# Reshaping an antibody against a bacterial N-acetyltransferase

Our target was an N-acetyltransferase from a Rhodospirillaceae bacterium, possibly a single domain of the full protein. The site lay mostly on its strands and neighboring loops, a surface mixing tyrosines and threonines with charged residues.

Target sequence: MDDTTIRVINDDTVVIANDNTTIGYATFEKASGTLSYIFVNPAFRRRGYGARLLAASEKEAKKPLKPAEPISPLGRKFFSIIAKV

Starting antibody Fv: VH: DVQLQESGPSLVKPSQTLSLTCSVTGDTLGVPMLSWIRKFPGNRLEYMGFVLLDGNTRYNPSLKSRISITRDTSKNQYYLDLNSVTTEDTATYYCANRSLYYWGQGTLVTVSA VL: DIVLTQSPATLSVTPGNSVSLSCRASQSISTSLHWYQQKSHESPRLLIKYASTLVSGIPSRFSGSGSGTDFTLSINSVETEDFGMYFCQQRYSPIPTFGGGTKLEIK

Predicted complex (target, then binder):
Amino acid sequence: MDDTTIRVINDDTVVIANDNTTIGYATFEKASGTLSYIFVNPAFRRRGYGARLLAASEKEAKKPLKPAEPISPLGRKFFSIIAKV
Amino acid sequence: DVQLQESGPSLVKPSQTLSLTCSVTGDTLGVPMLSWIRKFPGNRLEYMGFVLLDGNTRYNPSLKSRISITRDTSKNQYYLDLNSVTTEDTATYYCANRSLYYWGQGTLVTVSA
Amino acid sequence: DIVLTQSPATLSVTPGNSVSLSCRASQSISTSLHWYQQKSHESPRLLIKYASTLVSGIPSRFSGSGSGTDFTLSINSVETEDFGMYFCQQRYSPIPTFGGGTKLEIK
Repeated sequence: MDDTTIRVINDDTVVIANDNTTIGYATFEKASGTLSYIFVNPAFRRRGYGARLLAASEKEAKKPLKPAEPISPLGRKFFSIIAKV
Repeated sequence: DVQLQESGPSLVKPSQTLSLTCSVTGDTLGVPMLSWIRKFPGNRLEYMGFVLLDGNTRYNPSLKSRISITRDTSKNQYYLDLNSVTTEDTATYYCANRSLYYWGQGTLVTVSA
Repeated sequence: DIVLTQSPATLSVTPGNSVSLSCRASQSISTSLHWYQQKSHESPRLLIKYASTLVSGIPSRFSGSGSGTDFTLSINSVETEDFGMYFCQQRYSPIPTFGGGTKLEIK
């Protein structure tokens, strides 16, 4: 059973958590349509949480999100990871 | 339901390091990132930078060689260090969440010989 | 750097009258423009997010408009508790910037 909650914070952040810990979060700028940062706790990786964070962010932004430009090497790595999870 | 509170010395001498703490209580899961902002005499606001839950930071380029923002997850505390201060660093310092919805009360730091 | 220019620097108004405060961005920021009020000895308070969205708990006499480079905060029928500083802020760039502020004072 998946007892996780998804919270949108202040129109620019999505957090997925269970009762005990933050599973992951993402930040975005909905006006420009960009995703600026995404993190999934290592213990929860490769279980689809990255995709859930992106989907929730795009739902709040009401548009697809791209990596922020210019993109850091770390940000590019996160987008590659999201595509596979 | 988030409360933020700045603490630290109110007087720092030139060339020293200004060090402040932000304590976060209440809904700490609602603050996955923490920002520092300062207000100079004359009411000019400057965004200094932020730190994420995983420790990654981004700083205002005007401060990049002098600023360090860190955190202690076990204490829900965030730290600002500003090196090599001058009297021009005299300001009220605030911590706030990334989107600047929740702000601390602010603490005035005076840099004076 | 995205520079935000606020005008006027000071605005004197008699309570009950309406006012508009201007914020102009040096480049397009779409709707990533947010308005704050700061009274003496208080922290800034978010009033309007994303140019026109009123924050929960903020009186309906406040409203915002604009997109791109030109933005307006309007206060319909100013009340005595509205006097203080007003700042615009952009979050379009990774490091936000603030306007220089408009002081709203009693005439």

All structures and binding effects here were computed, and none was measured. The prefixes H: and L: mark the antibody's heavy and light chains, and target residues have no prefix. Numbering runs sequentially along each chain rather than following an antibody scheme.

At the start, CDR-H1 and CDR-H2 lay against Y25, T27, Y37 and F39, CDR-H3 met N10, and the light chain reached D11 and the stretch from E29 to S32. Each candidate was built on the working design, the best up to that point, and compared with it.

## 1. H:N97I

H:N97I, in CDR-H3, was predicted to bind worse. The asparagine had made a hydrogen bond to N10, which an isoleucine side chain cannot do. The candidate could not be placed reliably on the target, so the loss of that bond was only a likely explanation. We kept the starting design.

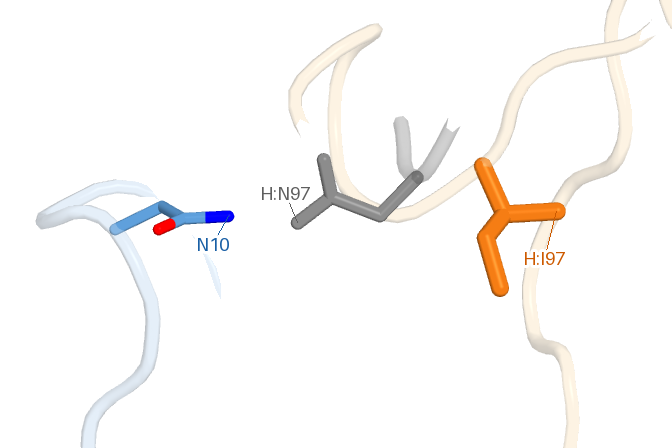
H:N97I beside N10, with the old side chain in gray, the new one in orange and the target in blue. Dashes in these pictures mark polar contacts in a single prediction; the description keeps to bonds found in a majority of the models.

## 2. H:L53E and H:Y102R

Together, H:L53E in CDR-H2 and H:Y102R in CDR-H3 were expected to reduce affinity sharply. The leucine had rested against T22 and Y25, while the tyrosine only grazed N10. Putting a charge at a nonpolar contact may have been costly, but with no dependable model of the complex and both substitutions made at once, neither could be singled out.

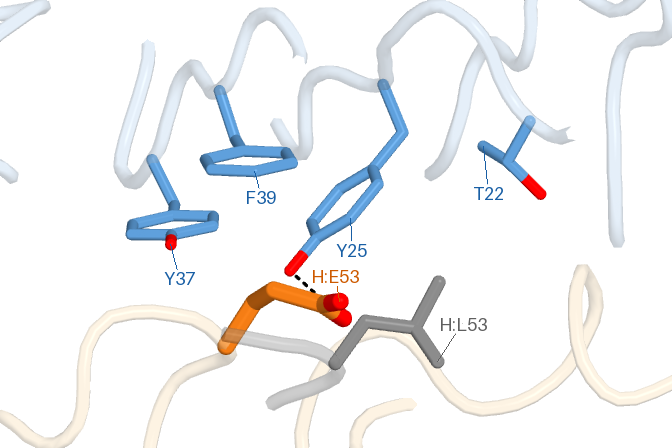
H:L53E near T22, Y25, Y37 and F39.

## 3. H:D27Q

The CDR-H1 substitution H:D27Q scored far below the working design. The aspartate had formed a salt bridge with R7. Glutamine is polar but neutral, and its position in the complex remained uncertain. The result suggested that R7 needed a negatively charged partner.

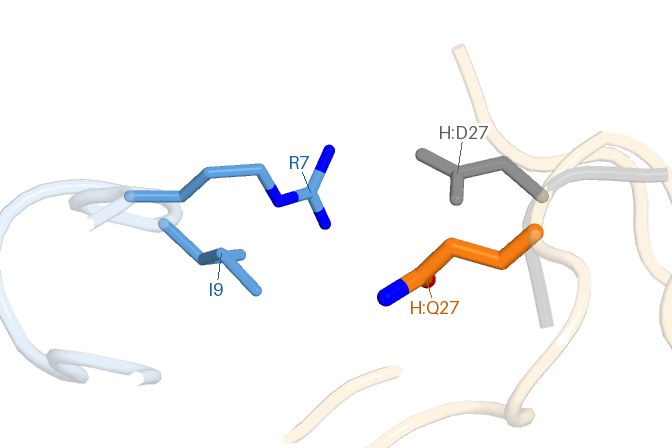
H:D27Q with R7 and I9.

## 4. H:R98Y

With H:R98Y in CDR-H3, the antibody was predicted to bind better. The arginine had hardly reached D12, whereas the tyrosine lay against both D12 and T27. Nearby, H:M33 gained contact with Y25, and H:S99 moved its hydrogen bond from N10 to D12.

An acidic neighbor might seem to call for arginine, but a broad ring apparently filled this space better than a flexible, charged chain. This candidate became the working design.

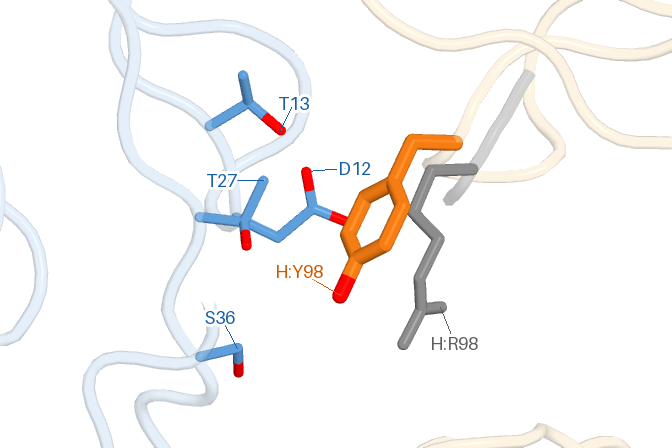
H:R98Y among D12, T13, T27 and S36.

## 5. H:Y101K

H:Y101K, also in CDR-H3, was predicted to destabilize the complex. Both tyrosine and lysine touched N10, so the contacts alone did not explain the difference. Perhaps the flat ring covered the asparagine better, while the lysine brought a charge with no partner. The tyrosine stayed.

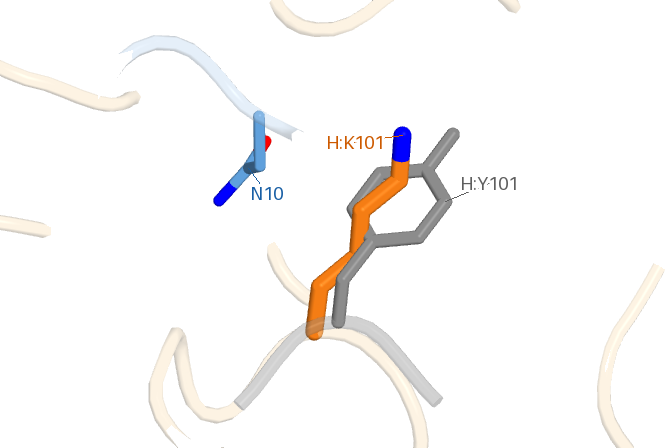
H:Y101K next to N10.

## 6. H:D27S and L:S30N

Pairing H:D27S in CDR-H1 with L:S30N in CDR-L1 was expected to reduce affinity greatly. The aspartate had supplied the salt bridge to R7, and the light-chain serine a hydrogen bond to the backbone of A31. No trustworthy binding arrangement emerged. Removing the charge at H:27 echoed candidate 3, although the light-chain substitution could also have contributed.

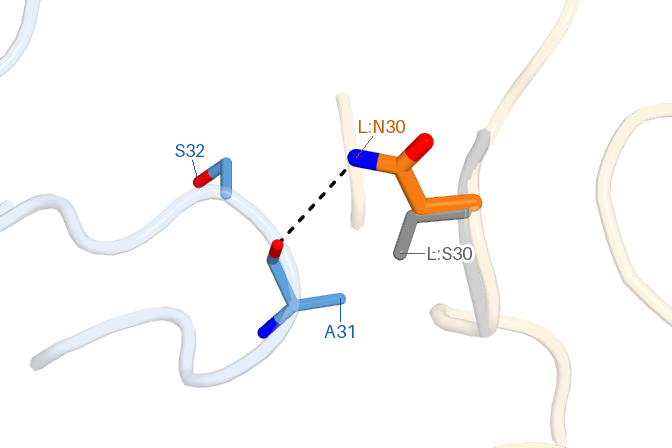
L:S30N beside A31 and S32.

## 7. H:L53V

In CDR-H2, H:L53V scored below the working design. Leucine had touched T22 and Y25. Valine kept Y25, added a backbone hydrogen bond to it and met F39, but lost T22. Meanwhile, the H:S99 hydrogen bond returned from D12 to N10. The new contacts apparently did not make up for leucine's reach toward T22, and leucine was retained.

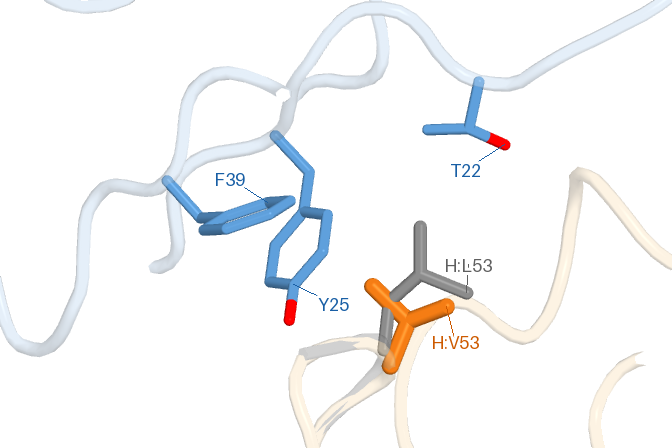
H:L53V with T22, Y25 and F39.

## 8. H:S99I

The candidate carrying H:S99I in CDR-H3 was predicted to bind much worse. Serine had nestled against N10 while hydrogen bonding to D12. Isoleucine is bulkier and has no hydroxyl, and it left the binding geometry unresolved. This polar spot probably suited a small side chain able to donate a hydrogen bond.

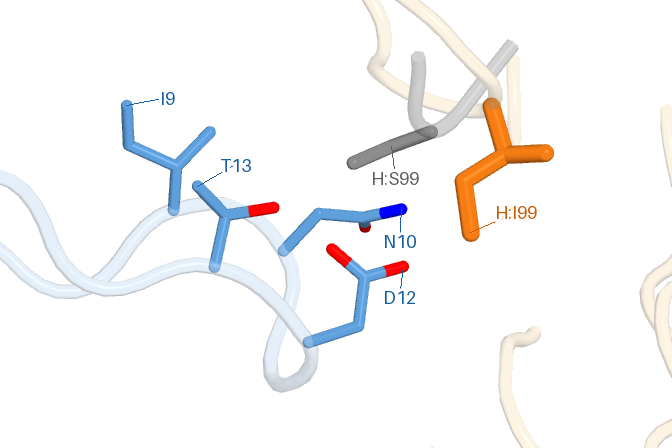
H:S99I amid I9, N10, D12 and T13.

## 9. H:L34S

H:L34S, in CDR-H1, was expected to enhance affinity. Neither leucine nor serine made a lasting contact with the target, so the interface offered no direct explanation. The smaller residue may have changed how the loop settled, though that was conjecture. We carried it forward alongside H:R98Y.

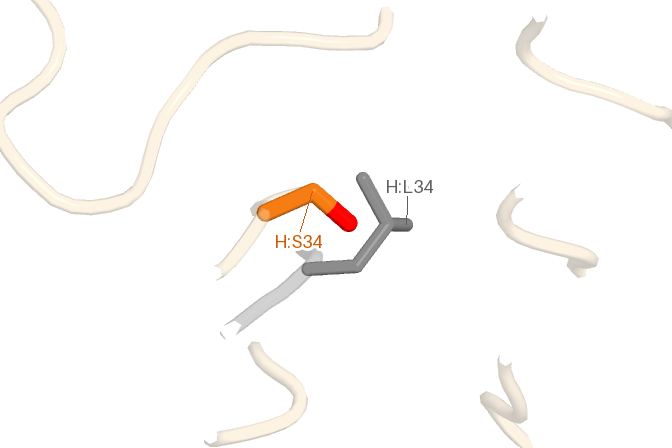
H:L34S, with no target residue close enough to be drawn.

## 10. H:L52F

For H:L52F in CDR-H2, predicted binding was essentially unchanged. Phenylalanine lay against Y25 and Y37, just as leucine had. Around it, H:L53 and H:D54 gained backbone hydrogen bonds to Y25, and H:D54 also bonded to Y37. However, H:M33 lost touch with T13, H:F50 with Y37, and H:D54 no longer pressed against Y25. Gains and losses seemed to cancel, and the working design kept its leucine.

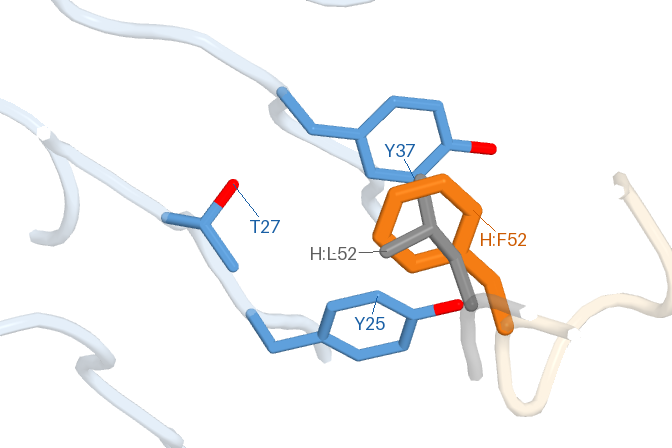
H:L52F near Y25, T27 and Y37.

## 11. H:R58L

H:R58L, further along CDR-H2, was predicted to destabilize the complex severely. In the working design, the arginine hydrogen bonded to Y37, whereas leucine held no consistent contact. H:P32 also lost I9 and H:M33 lost T13, despite gains at N10 and D11 elsewhere. Reaching the target from here probably required a long side chain with a polar tip, so the arginine remained.

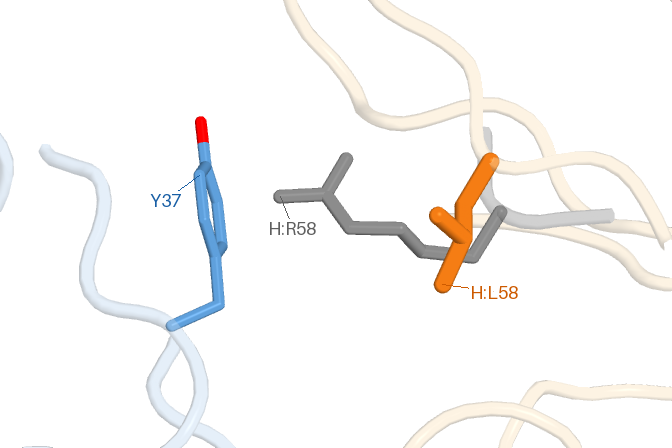
H:R58L and Y37.

## 12. H:G30R

Replacing a CDR-H1 glycine through H:G30R was expected to reduce affinity. Glycine had only skimmed R7 and I9, and arginine did little more at I9 and N10. Although H:L29 now touched R7 and H:Y101 bonded to the N10 backbone, the H:D27 salt bridge and the H:N97 hydrogen bond disappeared. A large positive residue close to R7 may have displaced the loop. We kept the glycine.

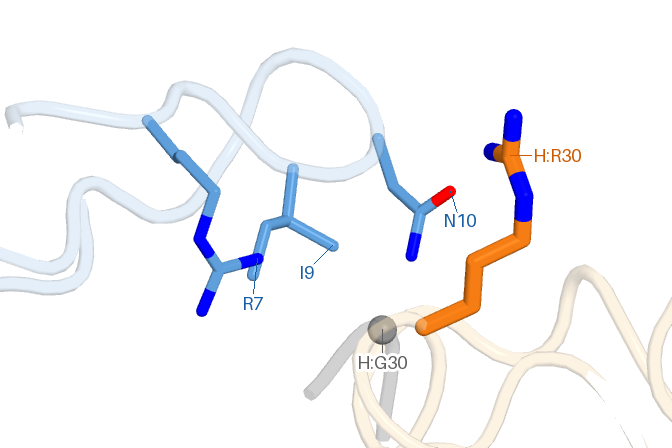
H:G30R near R7, I9 and N10.

## 13. H:D54T

H:D54T in CDR-H2 scored far below the working design. Aspartate had hydrogen bonded to Y25 and rested against Y25 and F39, but threonine retained only F39. A carboxylate is a good acceptor for a tyrosine hydroxyl, and threonine's shorter, branched side chain apparently could not take over that role.

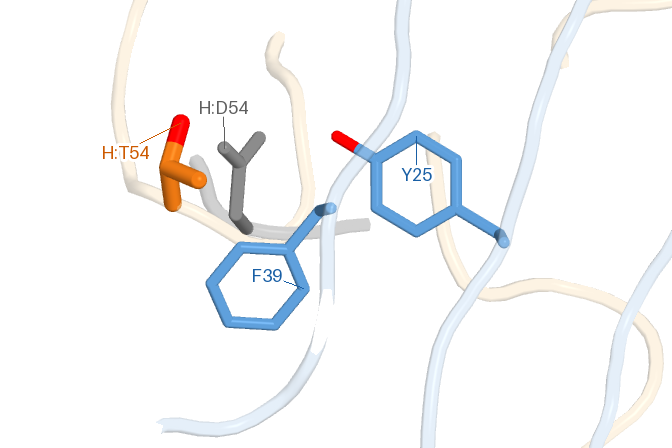
H:D54T with Y25 and F39.

## 14. H:L53I

The CDR-H2 substitution H:L53I was predicted to bind worse. Like valine, isoleucine kept Y25 and exchanged T22 for F39. Since it has the same volume as leucine, shape was the likelier cause: both replacements branch close to the backbone, and both missed T22. Leucine again stayed.

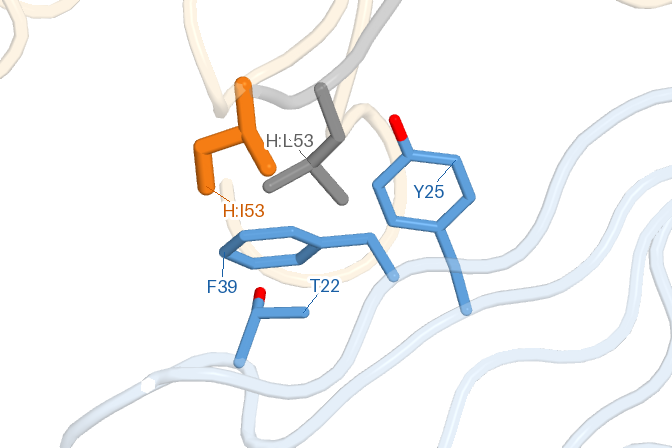
H:L53I beside T22, Y25 and F39.

## 15. H:L52T and L:R91K

Combining H:L52T in CDR-H2 with L:R91K in CDR-L3 was predicted to stabilize the complex. Threonine preserved leucine's contacts with Y25 and Y37. On the light chain, arginine had only brushed D12 and E29, whereas lysine formed a salt bridge with D12.

H:P32 shifted from I9 to Y25, H:M33 shifted from T13 to Y37, and H:L53 gained a backbone hydrogen bond to Y25, while H:F50 lost Y37. Both the salt bridge and the resettled loops could have helped, and their effects could not be separated. Both substitutions entered the working design.

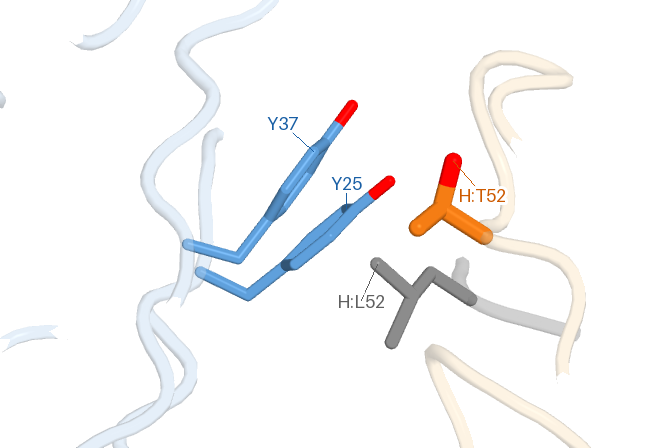
H:L52T against Y25 and Y37.

## 16. H:S99K

Back in CDR-H3, H:S99K was expected to reduce affinity substantially. Serine had touched N10 and hydrogen bonded to D12. Lysine made salt bridges with D12 and E29 and a hydrogen bond to the F28 backbone, and L:K49 gained one to the N10 backbone.

Yet H:N97 lost its bond to N10, H:T52 came away from Y25, and H:D54 lost its backbone bond to Y25. Taken with the isoleucine result, this suggested that a larger residue here disturbed the wider fit, even when its own contacts looked attractive. Serine was kept.

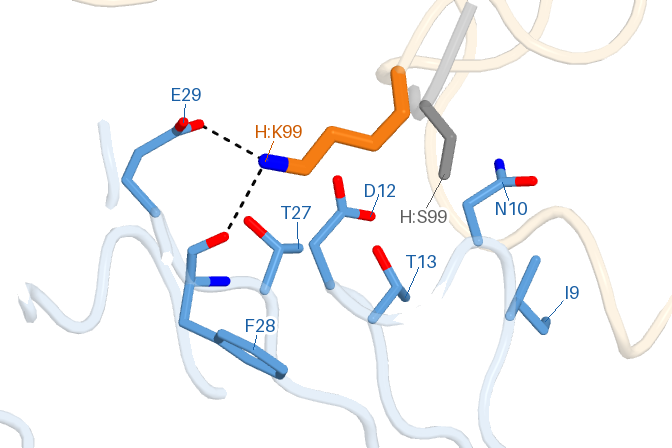
H:S99K with surrounding residues including N10, D12, F28 and E29.

## 17. H:M33S and H:R58Y

H:M33S in CDR-H1, together with H:R58Y in CDR-H2, scored below the working design. Methionine had spanned Y25, T27 and Y37, while serine reached only Y25. The arginine, by now hydrogen bonded to the P70 backbone, gave way to a tyrosine with no persistent contact. H:D54 also lost its hydrogen bonds to Y25, despite new contacts elsewhere with F39 and A31. Either substitution could have been responsible, and neither was adopted.

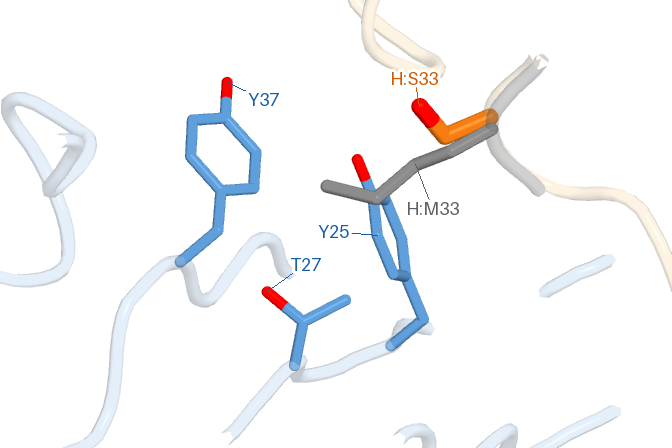
H:M33S near Y25, T27 and Y37.

## The resulting design

The best design was candidate 15, which carried H:L34S, H:L52T, H:R98Y and L:R91K. It was predicted to bind far better than the starting antibody, although confidence in its modelled interface was only moderate.

Final sequence: VH: DVQLQESGPSLVKPSQTLSLTCSVTGDTLGVPMSSWIRKFPGNRLEYMGFVTLDGNTRYNPSLKSRISITRDTSKNQYYLDLNSVTTEDTATYYCANYSLYYWGQGTLVTVSA VL: DIVLTQSPATLSVTPGNSVSLSCRASQSISTSLHWYQQKSHESPRLLIKYASTLVSGIPSRFSGSGSGTDFTLSINSVETEDFGMYFCQQKYSPIPTFGGGTKLEIK

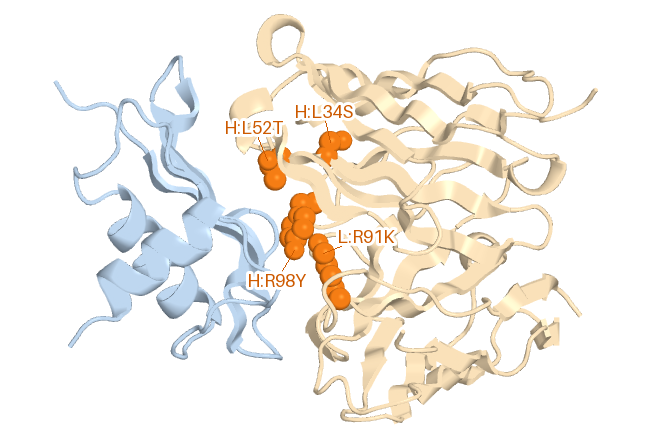
The whole final complex, with the target in pale blue, the antibody in pale orange and the side chains that differ from the start as orange spheres.

## What this target wanted from a binder

Around Y25, Y37 and F39, the predictions favored nonpolar contact combined with hydrogen bonds: leucine at H:53, aspartate at H:54 and a long, polar arginine at H:58. Methionine at H:33 spanned this patch, though it was never changed alone. H:52 was more tolerant, keeping its contacts as leucine, phenylalanine or threonine.

Around N10 and D12, they favored asparagine at H:97, a small serine at H:99 and tyrosines at H:98 and H:101. Charge appeared useful in specific pairings, with H:D27 facing R7, framework residue L:K49 facing D11 and L:K91 facing D12. The evidence was clearest for the first, since L:K49 went untested and L:K91 arrived with another substitution. Away from the target, serine was preferred to leucine at H:34.

The predictions argued against neutralizing H:27, branching near the backbone at H:53, replacing the hydrogen-bonding side chains at H:54, H:58 and H:97, and adding bulk at H:30 or H:99. Even beside acidic target residues, they favored a new positive charge only where the surrounding fit held together.